# Substitutions in a nanobody directed at a Lachnospiraceae macro domain

The target was a macro domain-containing protein from unclassified Lachnospiraceae.

Target sequence: MVFTEVQEDLFQLPEDYYLAQCISSDFAFTSNTSQAFDKKYGTRSELKRRSMAGMSTAGTYPTVIQTDREPGDGQVFNLVTKEHYYGTTSYETLQQCLALMKERVINQRIEKLAMPQIGCDQDQLEWLKVSTLILKTFADVKNLEIMVCLP

Starting nanobody (VHH), numbered sequentially along the chain: QVQLQESGGGLVQAGGSLRLSCAASGHIEDILLVGWFRQAPGKEREFVGAILWITGSTSYADSVKDRFTISRDNAKNTVYLEMNNLKPEDTAVYYCAAWTFSSDDDFYDEDDAYWGQGTQVTVSS

Predicted complex (target, then binder):
């Protein structure tokens, strides 16, 4: 696994990148990051449309939901780390979401994953600790590039 | 296994500067995180700051954030603590510690770290 931090626009990355973000299961999309995903890819609308399949706010966290960058591609990982937008996320809950995403990355043979500094804006987690969780979780994943797009 | 050796401690006047070194040896490829800690007489050991070995990302305790800087030299496998504008309350034994990829998820768990022996810093008024 290769891990880099870069000054790049997450939303301008090539189409072969899978993207990741953190959200709440109420799909409120109140953070700057989640609003940008919705503006670019319609992420909130897609999640609301799918919520009738039992992916609602009924305490289904930690979990991971894939939505589209382009129609049908499933290239956005939405890490559901809390129930309500005003709630808190713990490092343990984030680690559980990362482990679930890792299973998807392996099973789908994903080679390029990009994200912002997840957990550090609205949830106020420390980036040093979050990046350590990411590194440990994905350390044994072969042929994976992880790119962190810095603000 | 990882071995750590601190150096650079000594006596300095208040307002002065000092650079500590933490030289790593052994299985350094396993190092994930290096932290600096300090312990004044009769007090608990406290966190000073840390650096992620691979990325160089740093974090600092609020009490030292504007005065202390952590860096690394990959060629020498050494982490530095640059201490500026030193105050008498910075007087302590300074320790470096390393966590590896095999450590528990609890950061700063003393039982999971490899520790150096410490180096004394004394700041006179």
């Amino acid at each position: 696994m290769v891990f880099t931090e870069v000054q790049e626009d997450l939303f301008q990355l090539p189409e072969d990148y899978y993207l990741a973000q953190c959200i709440s299961s109420d799909f409120a999309f109140t953070s700057n990051t989640s609003q940008a995903f919705d503006k670019k890819y319609g992420t909130r609308s897609e999640l609301k449309r799918r919520s009738m399949a039992g992916m609602s706010t009924a305490g289904t966290y930690p979990t991971v939901i894939q939505t589209d960058r382009e129609p049908g591609d499933g290239q956005v990982f939405n890490l559901v780390t809390k129930e309500h937008y005003y709630g808190t996320t713990s490092y343990e809950t984030l680690q559980q979401c990362l482990a679930l995403m890792k299973e998807r990355v392996i099973n789908q043979r994903i080679e390029k994953l990009a994200m912002p500094q997840i957990g550090c804006d609205q949830d106020q987690l420390e980036w040093l600790k979050v990046s350590t969780l990411i590194l440990k979780t994905f350390a044994d994943v072969k042929n994976l590039e992880i790119m962190v797009c810095l603000p | 296994q990882v071995q750590l050796q601190e150096s650079g401690g000594g006596l300095v006047q208040a307002g002065g500067s000092l650079r500590l070194s933490c030289a790593a040896s052994g299985h350094i490829e396993d190092i994930l995180l290096v932290g600096w800690f300090r312990q004044a007489p009769g007090k608990e050991r406290e966190f000073v700051g840390a650096i992620l070995w691979i990325t160089g990302s740093t974090s600092y305790a609020d009490s030292v954030k504007d005065r202390f800087t952590i860096s690394r030299d990959n060629a020498k496998n050494t982490v530095y603590l640059e201490m500026n504008n030193l105050k008498p309350e910075d007087t302590a034994v300074y320790y470096c510690a390393a966590w590896t990829f095999s450590s528990d998820d609890d950061f700063y768990d003393e039982d999971d770290a490899y520790w150096g022996q410490g180096t004394q810093v004394t700041v006179s008024s």

All structures and outcomes described here were predicted by computation, and none was measured experimentally.

## The binder loops along the target helix

The first mutant carried F107→K in the binder's CDR3, where phenylalanine had rested against the target's helical residues K129, T132 and L133. For this binder, the substitution was predicted to hinder binding. The mutant could not be placed reliably on the target, perhaps because lysine removed a broad nonpolar surface and brought a positive charge close to K129.

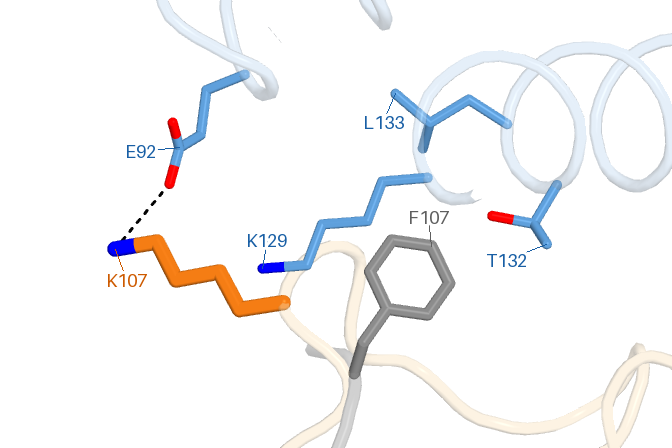
F107→K near target E92, K129, T132 and L133, with the old side chain gray, the new one orange and target residues blue. Only one of the repeated predictions is pictured each time, with dashes for its possible hydrogen bonds; the text follows the consensus of the predictions, so the two can differ.

In A50→L/Y108→W, the CDR2 alanine had grazed target L128 and the CDR3 tyrosine had lain against target K129. This mutant was expected to stick to the target far worse than the parent, the best design up to that point. Its binding position was uncertain. Both substitutions added bulk, and either could have crowded the helix.

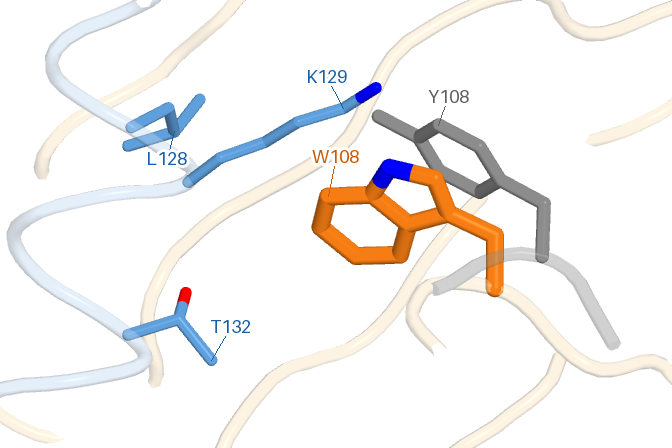
Y108→W beside target L128, K129 and T132.

L32→W replaced a CDR1 leucine that contacted target T132, L135 and K136. The predicted effect was to weaken binding greatly. No dependable complex emerged, suggesting that the rigid indole was too large for the space leucine had filled.

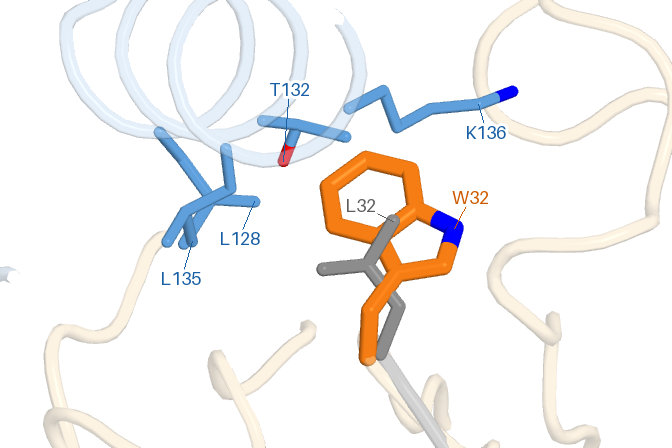
L32→W, overlaid on the earlier design's pose, with target L128, T132, L135 and K136.

## CDR2 and the surrounding contacts

S59→L/D105→T altered a CDR2 serine touching target L128 and a CDR3 aspartate that lay against target Q95, hydrogen-bonded to it and formed a salt bridge with target K136. Together, the substitutions were predicted to help binding, and the mutant became the parent. L59 reached target E126 as well as L128, whereas T105 only brushed Q95 and K136. Binder L52 gained contact with target S131, and binder S57 lost its hydrogen bond to target E5. Added nonpolar contact may have outweighed the lost polar interactions, although neither substitution was tested alone.

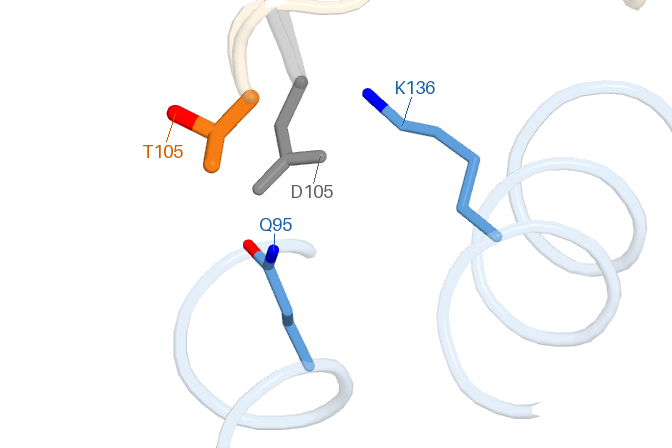
D105→T beside target Q95 and K136.

The next mutant, L32→S/S57→H, changed the leucine against target T132, L135 and K136 and the CDR2 serine now touching target L128. It was predicted to hold the target far less well than the parent. Its placement was unreliable. Serine may have left the leucine's site underfilled, or histidine may have crowded L128.

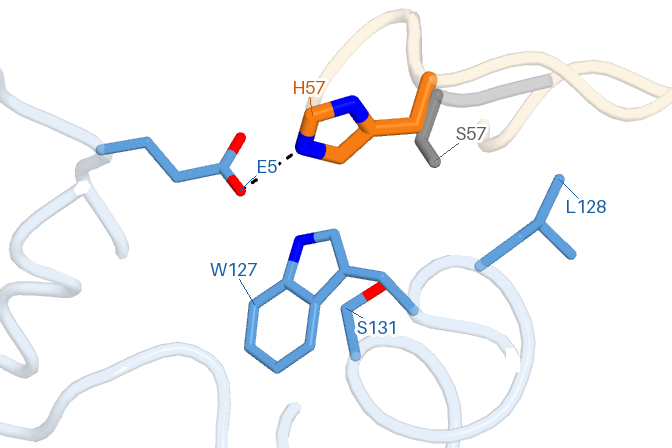
S57→H among target E5, W127, L128 and S131.

In T55→H/F101→M, the CDR2 threonine had met the target's strand residues F3 and E5, and the CDR3 phenylalanine had covered target L135, K136 and A139. The computed effect was a marked weakening of binding. H55 kept the strand contacts and added a hydrogen bond to E5, but M101 retained only K136, and binder L33 left target L128. Uncovering L135 and A139 was a plausible cause, though it could not be separated from the change at position 55.

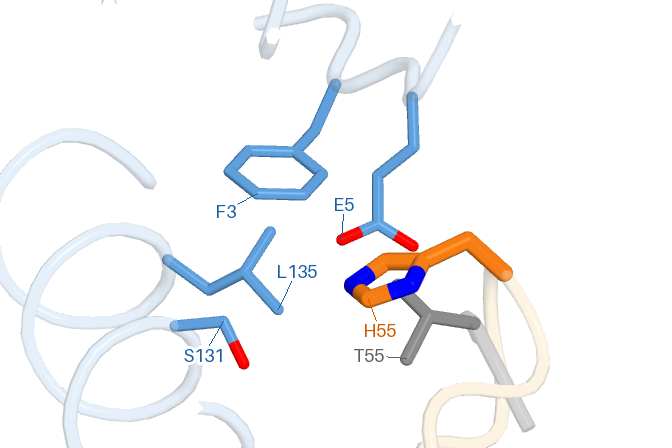
T55→H with target F3, E5, S131 and L135.

S57→L put leucine in place of the serine touching target L128. In this binder, it was predicted to impair binding. L57 contacted both W127 and L128 of the target, but binder L52 lost target S131 and binder D104 lost its backbone hydrogen bond to target K136. The larger side chain may have shifted the binder slightly on the helix.

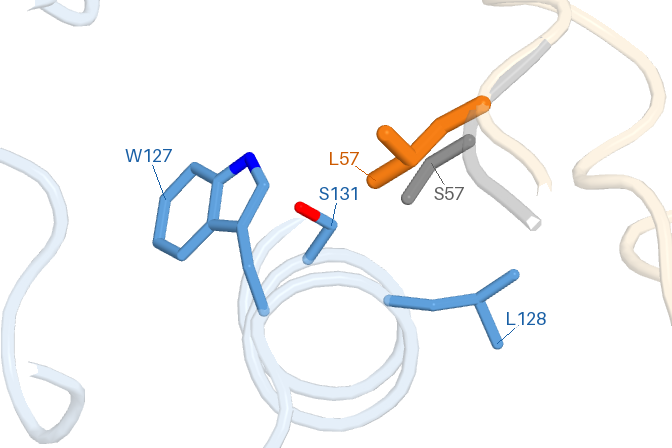
S57→L beside target W127, L128 and S131.

L32→F/L52→F replaced two binder leucines, the former against target T132, L135 and K136 and the latter against S131, T132 and L135. The mutant was expected to bind far more poorly than the parent. No convincing arrangement was found, possibly because neighbouring aromatic rings could not share this stretch of helix.

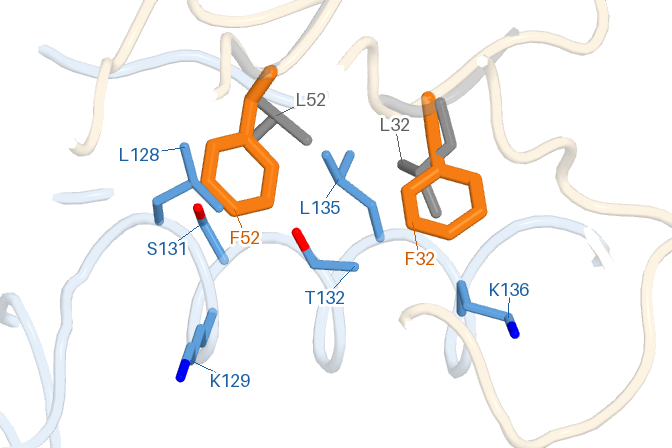
L32→F/L52→F, overlaid on the earlier design's pose, with target L128, K129, S131, T132, L135 and K136.

In L59→K/D104→Y, the binder leucine had contacted target E126 and L128, and the CDR3 aspartate had made a backbone hydrogen bond to target K136. The pair was predicted to weaken binding severely, and the complex was poorly defined. Although lysine might have paired with E126, it also placed a charge near target L128 and K129. The bulky tyrosine could equally have disturbed CDR3.

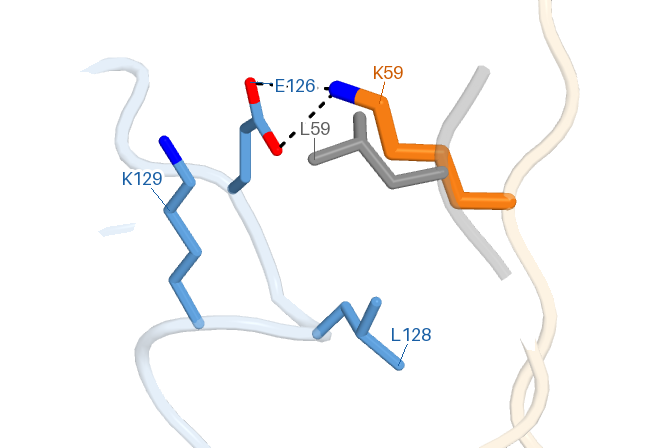
L59→K near target E126, L128 and K129.

S57→Y introduced an aromatic ring where the binder's serine touched target L128. For this parent, the substitution was computed to hinder binding strongly. The mutant had no trustworthy position on the target, consistent with limited room at this site.

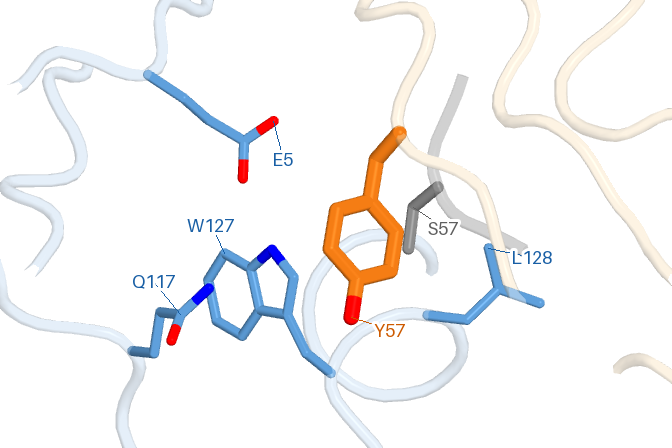
S57→Y with target E5, Q117, W127 and L128.

S57→M gave the same position, next to target L128, a long, flexible side chain. The binder bearing it was predicted to attach less well than the parent. Like leucine, methionine reached target W127 and L128 while binder L52 lost target S131. Flexibility apparently did not make up for the added size.

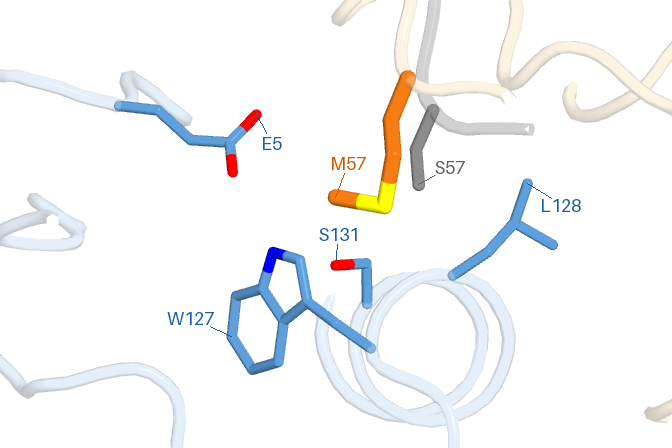
S57→M among target E5, W127, L128 and S131.

## CDR3 and its neighbours

F101→Y added a hydroxyl to the binder ring covering target L135, K136 and A139. Its predicted effect was to strengthen binding, and the mutant became the parent. Y101 stayed on L135 and A139 but no longer pressed against K136. The contacts did not explain the gain, although the hydroxyl may have suited a partly exposed ring.

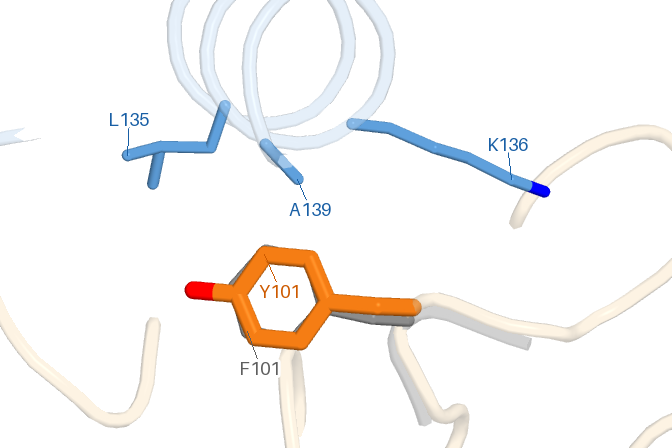
F101→Y beside target L135, K136 and A139.

L32→E/T55→V changed the binder leucine against target T132, L135 and K136 and the threonine against target F3 and E5. This combination was predicted to be highly detrimental to binding. The mutant could not be positioned with any certainty. Burying glutamate beside L135 may have cost more than nearby K136 could repay, though the valine might also have contributed.

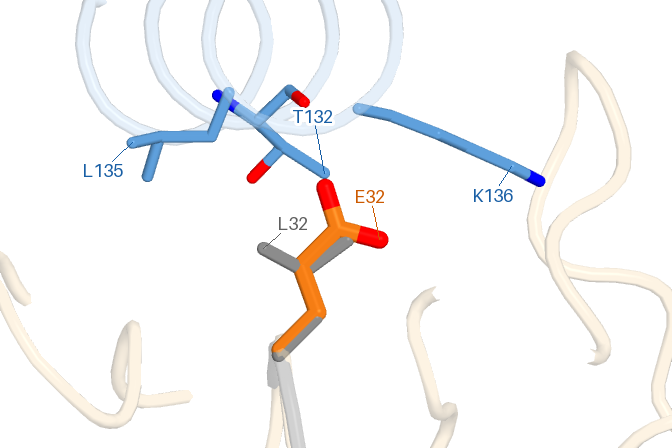
L32→E, overlaid on the earlier design's pose, with target T132, L135 and K136.

Y108→F removed the hydroxyl from the binder ring lying against target K129. The mutant was expected to stick better than the parent, which it replaced. F108 kept the K129 contact, and binder F107 now also reached target Y91. The smaller, less polar ring may have let this part of CDR3 settle more closely.

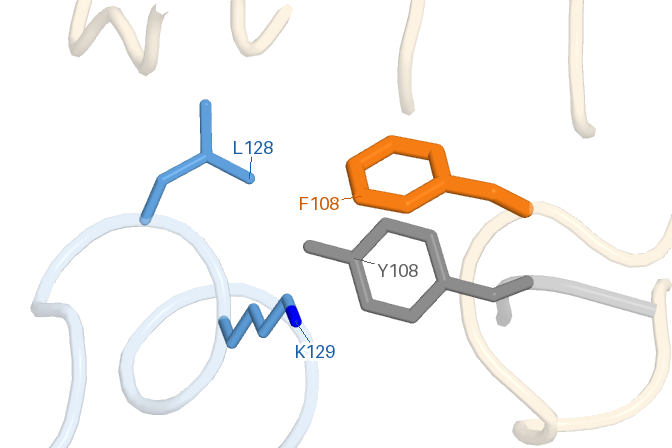
Y108→F beside target L128 and K129.

T58→D/D104→H involved binder residues that by then only skimmed the target, at L128 and K136 respectively. The predicted effect was to leave binding about as it was, and the parent was retained. Both new side chains remained peripheral, which probably explained the tolerance. Binder S103 gained a hydrogen bond to target K136 without evident benefit.

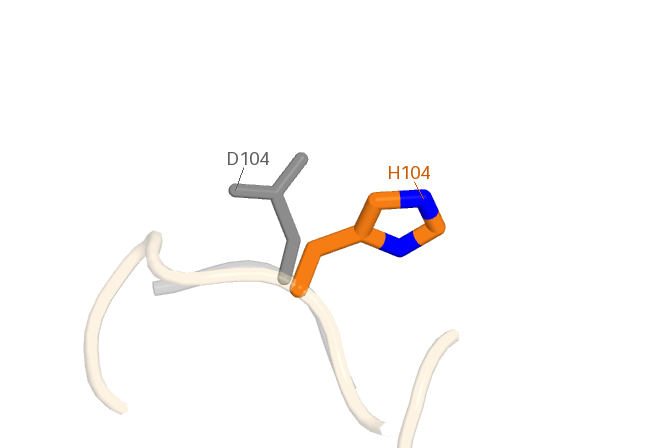
D104→H, with no target residue close enough to be drawn.

S57→Y was then made in the current parent, whose serine lay just within reach of target W127 and L128. Here too it was predicted to hinder binding greatly. This time the tyrosine was modelled against both residues, and binder L52 lost target S131. The ring again seemed too large, despite the contacts it made.

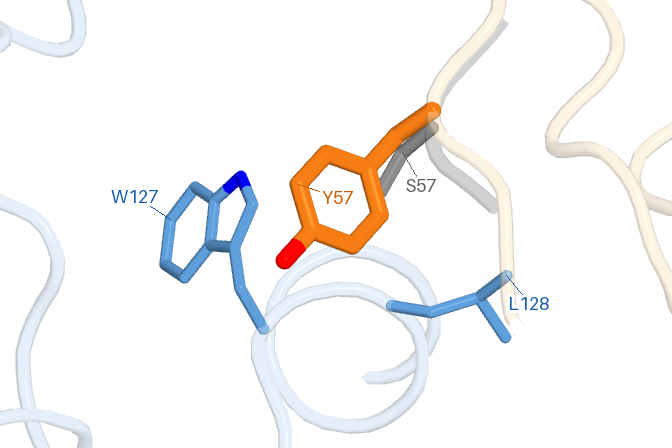
S57→Y against target W127 and L128.

S102→W replaced a CDR3 serine in marginal contact with target K136. The resulting binder was computed to hold the target less well than the parent. W102 lay against target T132, L135 and K136, and binder D104 gained a salt bridge to K136, but binder L32 lost its contacts with those same residues. Tryptophan appeared to have displaced a better-fitting leucine.

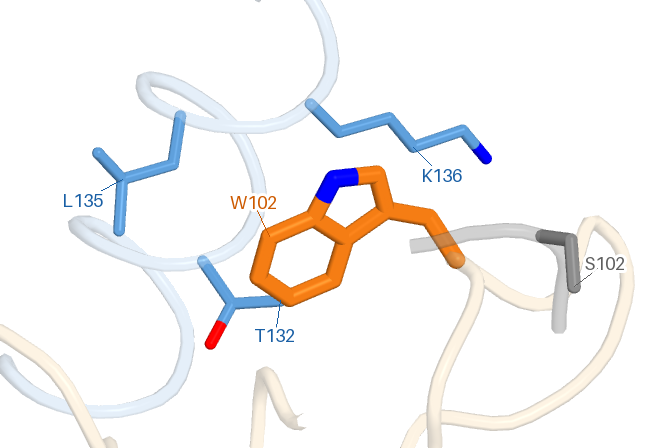
S102→W, with the old binder overlaid on the new pose, beside target T132, L135 and K136.

In S57→T/W99→Y, the binder serine had lightly touched target W127 and L128, while the CDR3 tryptophan had no consistent target contact. The pair was predicted to strengthen binding, and the mutant became the parent. T57 rested on L128 and Y99 made no regular contact, while binder L33 lost target L128 and binder L52 lost S131. Threonine may have supplied a modest nonpolar surface without crowding, or Y99 may have acted through loop shape. The loss of S131 in this mutant also suggested that it had not, by itself, explained the earlier results at position 57.

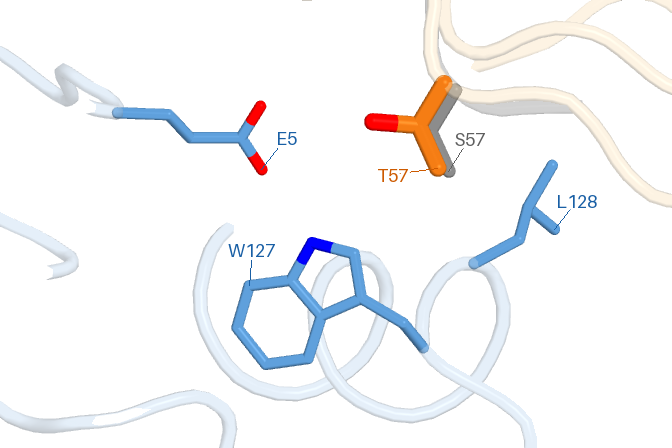
S57→T near target E5, W127 and L128.

## The interface as a whole

The best design overall carried S57→T/S59→L/W99→Y/F101→Y/D105→T/Y108→F. It was predicted to bind far better than the starting nanobody, and its interface was modelled with confidence.

Final sequence: QVQLQESGGGLVQAGGSLRLSCAASGHIEDILLVGWFRQAPGKEREFVGAILWITGTTLYADSVKDRFTISRDNAKNTVYLEMNNLKPEDTAVYYCAAYTYSSDTDFFDEDDAYWGQGTQVTVSS

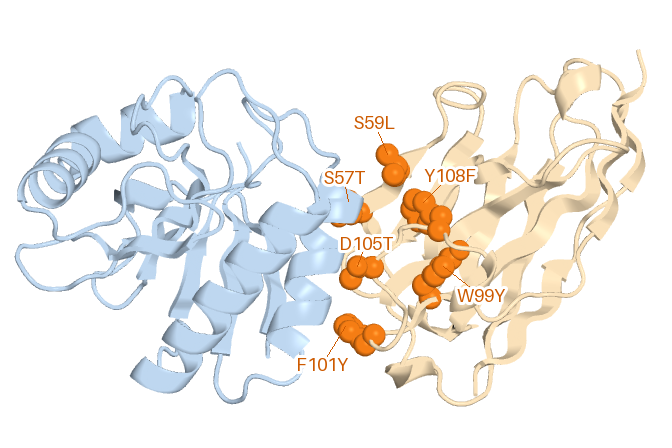
The final complex, with the target pale blue, the binder pale orange and side chains that differ from the start as orange spheres.

The predictions favored close, largely nonpolar coverage of the target helix from L128 to A139. Leucine suited binder position 32, against target T132, L135 and K136, and every mutant that replaced it fared far worse, though only tryptophan was tested alone. Binder L52 and I54 also covered target L135. In CDR3, the preferred side chains were aromatic: tyrosine at 101 over target L135 and A139, phenylalanine at 107 among Y91, K129, T132 and L133, and phenylalanine at 108 against K129.

Around target L128, the favored design had leucine at binder position 59 and a small residue, threonine, at 57, while binder T55 met target F3 and E5. Its polar contacts comprised backbone hydrogen bonds from binder Y101 and S103 to target K136 and a hydrogen bond from binder T105 to target Q95, so the original salt bridge appeared dispensable. The predictions argued against large side chains at binder positions 32, 57 and 102, against lysine at 107, and against adding a contact at the expense of residues already fitted to the helix.